# Mutations at the interface of a nanobody with a cupin protein

A lone phenylalanine lay among the aliphatic, polar and charged residues of the binding site on the target, a cupin domain-containing protein from an Armatimonadota bacterium. The binder was a 113-residue nanobody. All structures and binding effects described here were computed and would need confirmation by experiment.

Target sequence: MTKEYFMSEIHNLYEQIEFPKQGILSKTIHESPSGEVNLFMLPKGEKISGHTSSRDAAVFILRGEADFMLGENWHRVKPGDWFFMEAGLVHALNAVDDLVFMLTLFGS

Starting nanobody: QVQLQESGGGLVQAGGSLRLSCAASGNIRSSDSMGWYRQAPGKEREFVAAILGRDYIVYADSVKGRFTISRDNAKNTVYLQMNSLKPEDTAVYYCASLSNDYWGQGTQVTVSS

The predicted pose of the binder on its target:
């Protein structure tokens, strides 16, 4: 019996990287009742101001460095870094160079 | 293909309020990232506010606490409520689909002292 599983998609996130001329570009990788995954591209110098989320989140840095505020502390992050943010944690970021990260939001 | 139409701009006195609307049509999803940018005469276009994905909202520091972005998925419309307006907020405001890299034609906001 041959299985029909090719409807499940494999995404190479590095192949999806592109930068806008200005502002932020985001791409939805996955969306379901259990959460969503988005890829974000920020050119060097772009910022996301301090903000909270009602959902738990995880960040994975694919390319570039950034300064990430987690609560009241700033951290320099680099490709390969992963971190978790509980719902309600204030966070912000500044792209130190052209930045790509994956954001996973848990729950609906 | 996405089409974006801004409305709600105009002339307002400092301290006043305006609500901008951005009606989206075409191949748009409720989880698409949507945002507002603005461009004052002689300046670069700058970020104002966005809804990233379904409900992750961010603001530029210069407007935080005064502007509120929201989305009505039933109408495929994004709003920017602008309160406590300052002359420095004078600009053409552009709606953008950050998921599809499409931009509206802009709506003028002029804040007089």
């Amino acid at each position: 019996m041959t299985k029909e599983y090719f409807m499940s998609e494999i995404h190479n996130l590095y192949e999806q990287i592109e930068f806008p001329k200005q502002g932020i570009l985001s791409k939805t990788i996955h969306e379901s009742p259990s959460g969503e995954v988005n890829l974000f591209m920020l050119p060097k110098g772009e910022k996301i101001s301090g903000h909270t989320s009602s959902r738990d989140a995880a960040v994975f840095i694919l390319r570039g460095e950034a300064d990430f505020m987690l609560g009241e502390n700033w951290h320099r992050v680099k490709p390969g870094d992963w971190f978790f943010m509980e719902a309600g944690l204030v966070h912000a970021l500044n792209a130190v160079d052209d930045l790509v990260f994956m954001l996973t939001l848990f729950g609906s | 293909q996405v089409q974006l139409q801004e409305s709600g701009g105009g002339l307002v006195q400092a301290g006043g309020s305006l609500r901008l609307s951005c009606a989206a049509s075409g191949n748009i999803r409720s989880s698409d990232s949507m945002g507002w940018y603005r461009q004052a005469p002689g300046k670069e276009r700058e970020f104002v506010a966005a809804i990233l994905g379904r409900d992750y909202i961010v603001y530029a520091d210069s407007v935080k606490g005064r502007f509120t972005i929201s989305r009505d998925n039933a109408k495929n419309t994004v709003y920017l409520q602008m309160n406590s307006l300052k002359p420095e907020d004078t600009a053409v405001y552009y709606c953008a689909s950050l998921s599809n890299d499409y931009w509206g034609q802009g709506t003028q906001v002029t804040v007089s002292s």

Residues were numbered sequentially along each chain, without an antibody numbering scheme. Each candidate was made from, and compared with, the best design so far, called the template.

## CDR2 and CDR3

The first candidate carried R54S+Y56M+N100L+D101N. Binder Arg54 made a backbone hydrogen bond to target Glu36, touched Ser108 and lay near the like-charged Arg55. Binder Tyr56 rested against target His51, Ser53, His91 and Leu103, hydrogen bonding to His91. In CDR3, Asn100 had no steady contact and Asp101 grazed target Leu25.

Together the mutations likely made a tighter binder, which became the template. Binder Ser54 kept the backbone bond and added hydrogen bonds to target Glu36 and Arg55, while Met56 kept all the tyrosine's partners except His91. CDR1 also gained contacts with target Thr28 and Glu31. Relief of charge repulsion plausibly helped, although no mutation was tested alone.

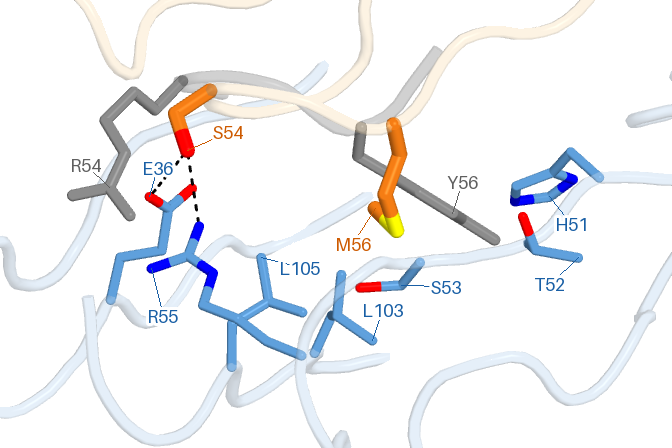
Y56M and R54S near target Glu36, His51, Ser53, Arg55 and Leu103, with old side chains gray, new ones orange and target residues blue. The close-ups each come from a single predicted structure, whose polar contacts are dashed; the description keeps to bonds found in a majority of the models.

## CDR1 and the far end of CDR2

S30A removed a CDR1 hydroxyl from a residue that hydrogen bonded to target Glu31. The change did not alter predicted affinity, and the template was kept. Alanine only brushed Glu31, suggesting that the bond contributed little.

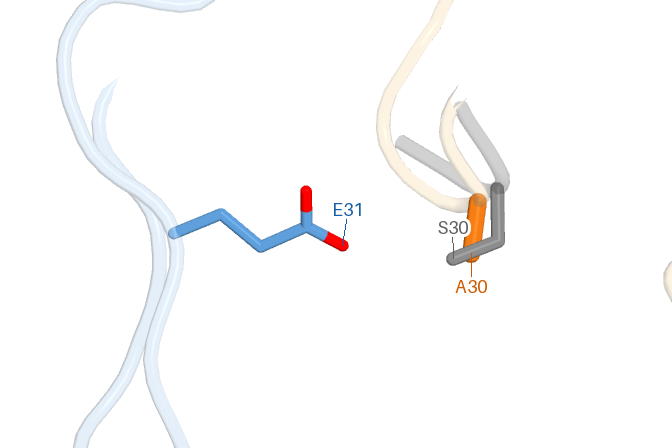
S30A beside target Glu31.

Y59F altered a CDR2 tyrosine whose backbone hydrogen bonded to target Ser49. Its modelled binding was judged equivalent to the template's, and it was not adopted. The backbone bond persisted, and the hydroxyl appeared dispensable.

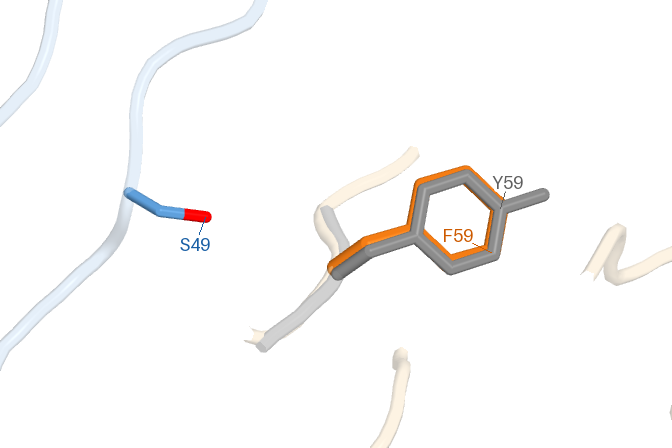
Y59F beside target Ser49.

## CDR2 at target Phe40, Ile48 and Ser49

L52Y+G53R+S99G+N101R spanned two loops. In CDR2, Leu52 lay against target Phe40 and Ile48, and Gly53 grazed Glu36 and Asn38. In CDR3, Ser99 hydrogen bonded to target Ser26, and Asn101 lightly touched Pro20 and Leu25. Computationally, this candidate bound far less favorably than the template and was discarded. It could not be placed reliably on the target, so no contacts explained the loss.

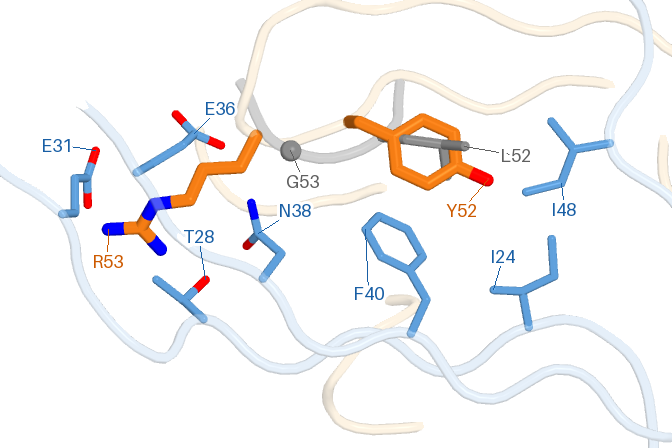
L52Y and G53R, laid onto the template's pose, near target Glu36, Asn38, Phe40 and Ile48.

L52Y alone enlarged the side chain facing target Phe40 and Ile48. Predicted affinity was maintained, and the template stayed. Tyrosine kept both partners and reached target Ile24, but binder Ser31 and Ser99 lost hydrogen bonds to target Thr28 and Ser26, respectively. These changes may have cancelled out. The tyrosine by itself did not account for the preceding loss.

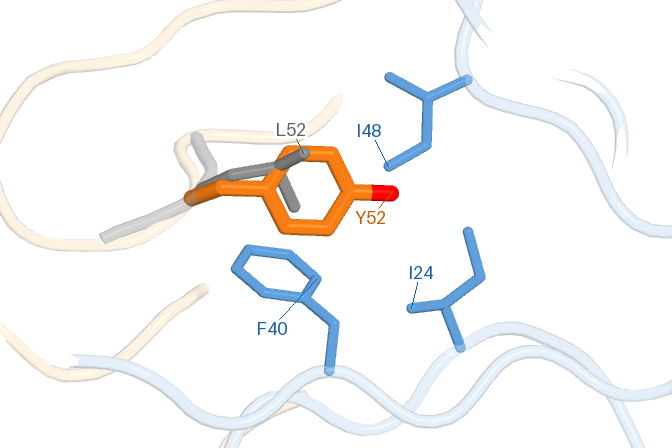
L52Y with target Ile24, Phe40 and Ile48.

Y59L placed an aliphatic side chain where the binder's backbone bonded to target Ser49. Incorporating it was predicted to boost affinity, and it was carried forward. The backbone bond remained, while binder Asp55 lost a hydrogen bond to target Ser54. The contacts did not explain the gain.

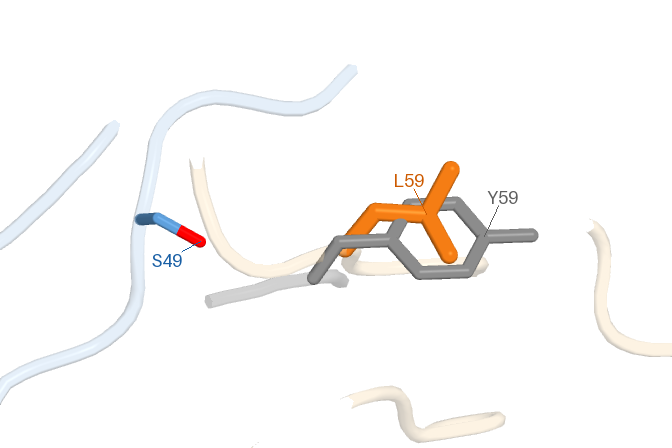
Y59L beside target Ser49.

V58I added one carbon to a CDR2 valine nestled against target Ile48, Ser49 and His51. It likely made a looser binder, so valine was retained. Isoleucine touched the same residues, and binder Asp55 regained its bond to target Ser54. A snug space may have favored the smaller residue, although the contacts showed no clear cause.

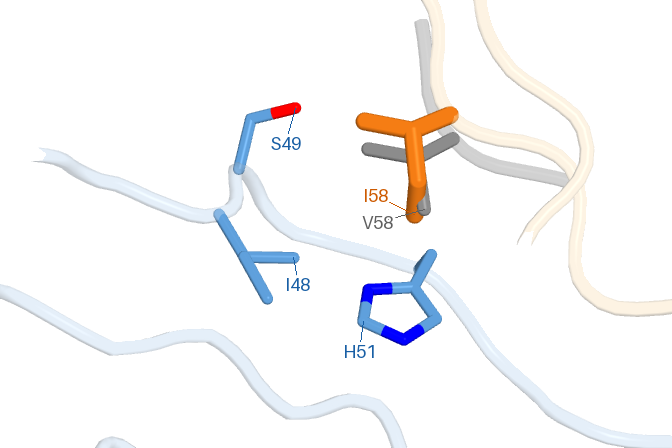
V58I with target Ile48, Ser49 and His51.

L52E put a carboxylate in place of the leucine resting on target Phe40 and Ile48. The change sharply decreased computed affinity and was dropped. No dependable binding arrangement emerged. Burying a charge against nonpolar residues was the probable cost, consistent with the tolerance of leucine and tyrosine here.

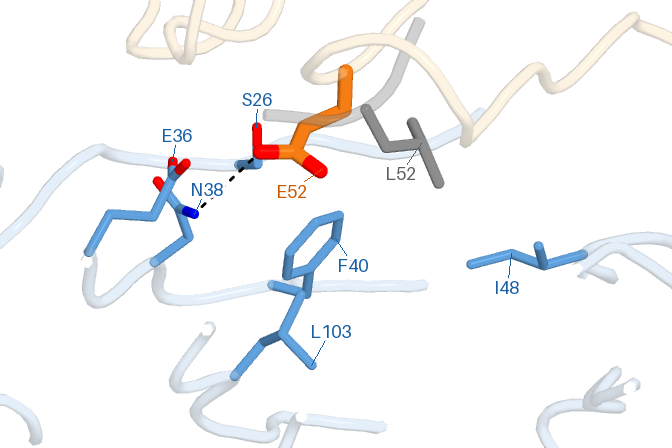
L52E among target Glu36, Asn38, Phe40, Ile48 and Leu103.

## CDR1 and CDR2 at target Glu31, Glu36 and Arg55

S31T added a methyl group to a CDR1 serine that hydrogen bonded to target Thr28 and Glu31 and lay against the latter. Its modelled binding was judged better, and it became the template. Threonine gave up the bond to Glu31 but kept the one to Thr28, and it fitted against target Thr28, Glu31 and Glu36. The broader packing apparently outweighed the lost bond.

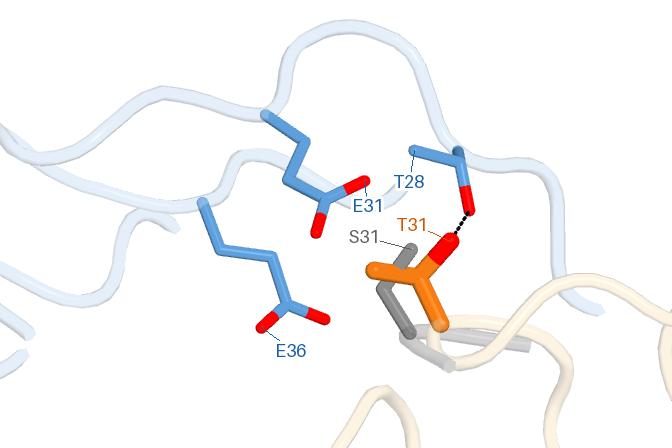
S31T with target Thr28, Glu31 and Glu36.

The next candidate carried R29H+T31Y+S54W+L59E. Binder Arg29 formed a salt bridge with target Glu31 and, like binder Thr31, contacted Thr28. Binder Ser54 bonded to target Glu36 and Arg55, while Leu59 by now only grazed target Ser49 and Gly50. Computationally, the candidate bound very unfavorably compared with the template and was set aside. No credible complex was obtained. Bulky rings at two small polar positions may have crowded the interface, but individual effects could not be separated.

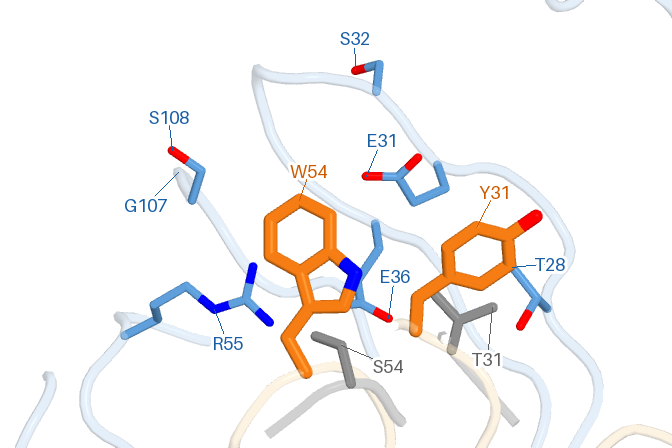
S54W and T31Y near target Thr28, Glu31, Glu36 and Arg55.

R29I removed the charge of the CDR1 arginine that paired with target Glu31 and leaned on Thr28. Predicted affinity decreased greatly, and arginine was kept. Isoleucine still touched Thr28, but the salt bridge was gone, and binder Met56 lost contact with target Leu103. Nonpolar packing seemed unable to replace the charge pair.

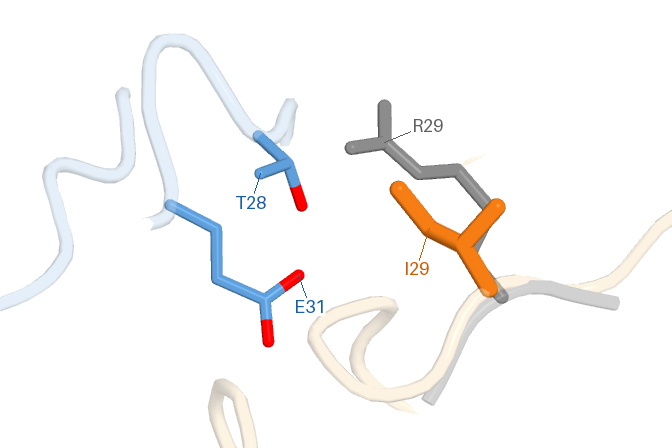
R29I with target Thr28 and Glu31.

R29V+D55R+M56H+S99T involved all three CDRs. Binder Arg29 and Asp55 formed salt bridges with target Glu31 and Arg55, respectively. Binder Met56 lay against target His51, Ser53 and Leu103, and binder Ser99 bonded to target Ser26. Incorporating the set was predicted to reduce affinity severely, and it was rejected. The binder's placement became uncertain. Removing both salt bridges and setting an arginine opposite target Arg55 were plausible causes, though their shares were unknown.

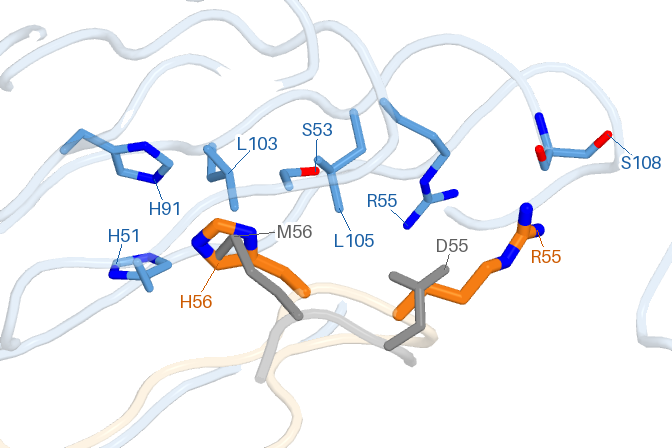
M56H and D55R near target His51, Ser53, Arg55 and Leu103.

T31N replaced the CDR1 threonine that bonded to target Thr28 and fitted against Thr28, Glu31 and Glu36. It likely made a much looser binder and was not kept. Asparagine preserved the hydrogen bond but packed only against Glu31. Threonine's compact, branched shape probably fitted better, although serine had also packed only on Glu31, so the contacts did not fully explain the size of the loss.

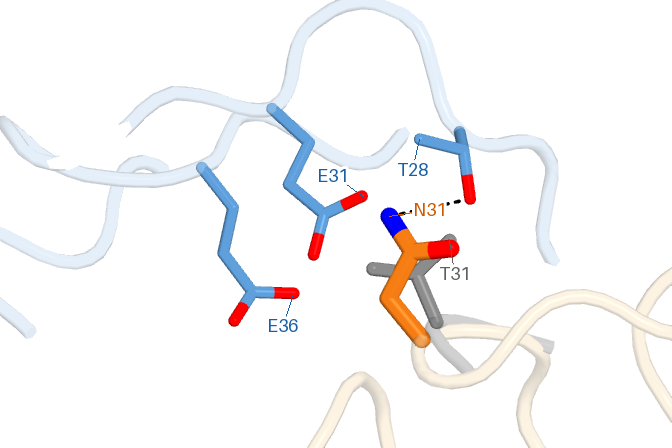
T31N with target Thr28, Glu31 and Glu36.

S54P changed the CDR2 serine that bonded to target Glu36 through its backbone and to Glu36 and Arg55 through its side chain. The change greatly decreased expected affinity, and serine stayed. The complex could not be modelled with confidence. Proline lacks both a hydroxyl and a backbone NH and restricts loop geometry, any of which could have disrupted these bonds.

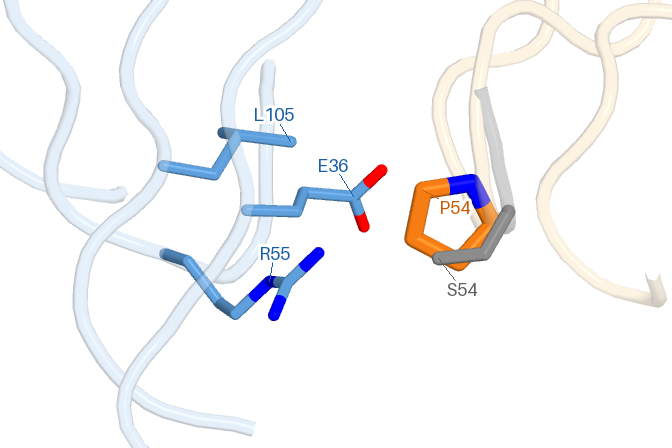
S54P near target Glu36, Arg55 and Leu105.

## The three CDRs around target Ser26 and Phe40

L98P altered a CDR3 leucine joined to target Ser26 by a hydrogen bond between backbones. Its modelled binding was judged far worse, and the template was unchanged. The binder shifted, leaving Pro98 only glancing contacts. Binder Asp32 gained hydrogen bonds to target Thr28, but binder Ser33, Tyr37 and Leu52 lost their respective interactions with target Ser26, Gly23 and Ile48. Proline probably broke a backbone pairing that held the binder in register.

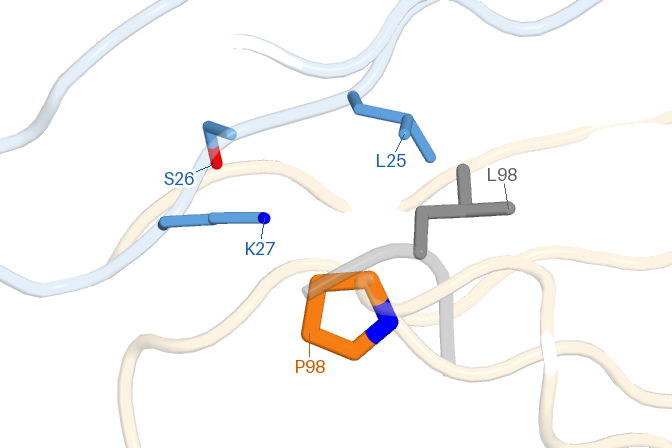
L98P near target Leu25, Ser26 and Lys27, with the template laid onto the new pose.

In S30R+L52D+S54Q+L100V, binder Ser30 and Leu100 had only brushed target Glu31 and Leu25, respectively. Binder Leu52 had covered target Phe40 and Ile48, and binder Ser54 had bonded to target Glu36 and Arg55. Computationally, the candidate bound far less favorably than the template and was discarded. It had no reliable orientation. Aspartate at position 52 echoed the poorly tolerated glutamate, but the other mutations may also have contributed.

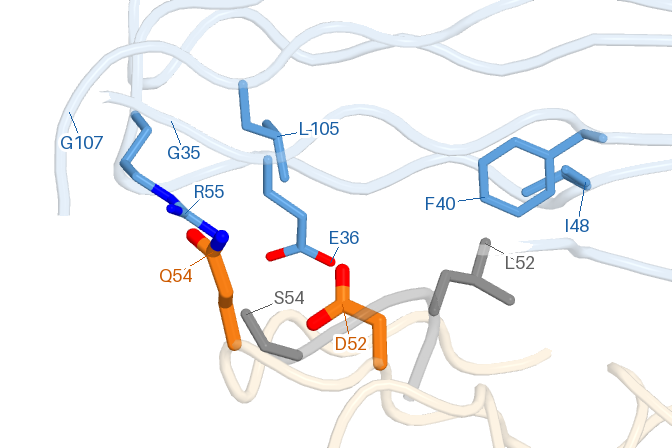
S54Q and L52D, laid onto the template's pose, near target Glu36, Phe40, Ile48 and Arg55.

S33G removed a CDR1 side chain that hydrogen bonded to target Ser26. Predicted affinity decreased, and serine was retained. Glycine scarcely reached Ser26, and binder Ser99 also lost its bonds to that residue, suggesting that the two binder serines worked as a network.

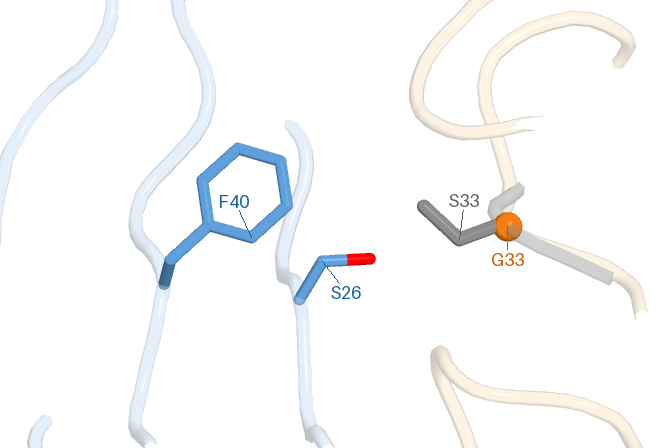
S33G with target Ser26 and Phe40.

## The whole interface

The best design carried S31T+R54S+Y56M+Y59L+N100L+D101N. It was predicted to bind far better than the starting nanobody, with moderate confidence in the modelled interface.

Final nanobody: QVQLQESGGGLVQAGGSLRLSCAASGNIRSTDSMGWYRQAPGKEREFVAAILGSDMIVLADSVKGRFTISRDNAKNTVYLQMNSLKPEDTAVYYCASLSLNYWGQGTQVTVSS

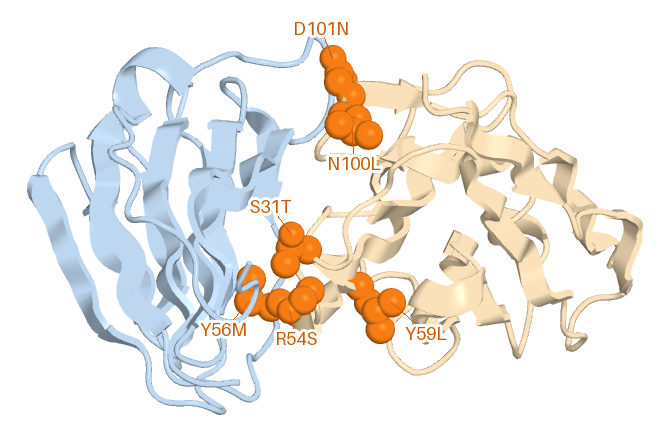
The final complex, with the target pale blue, the binder pale orange and side chains that differ from the start as orange spheres.

The predictions favored a binder that combined nonpolar packing with complementary charges. In CDR2, this meant leucine or tyrosine at position 52 against target Phe40 and Ile48, and valine rather than isoleucine at 58. Binder Met56, never tested alone, covered target His51, Ser53 and Leu103. Binder Arg29 paired with target Glu31, and binder Asp55 with target Arg55, although only Arg29 was probed singly.

Small hydroxyl side chains suited the binder's polar positions: threonine at 31 by target Thr28, serine at 54 by target Glu36 and Arg55, and serines at 33 and, less certainly, 99 by target Ser26. Binder position 98 needed a backbone able to pair with Ser26. Position 30 tolerated alanine, and leucine was preferred at 59 for reasons that remained unclear. The predictions disfavored an acid at binder position 52, proline at 54 or 98, asparagine at 31, glycine at 33 and loss of the arginine at 29.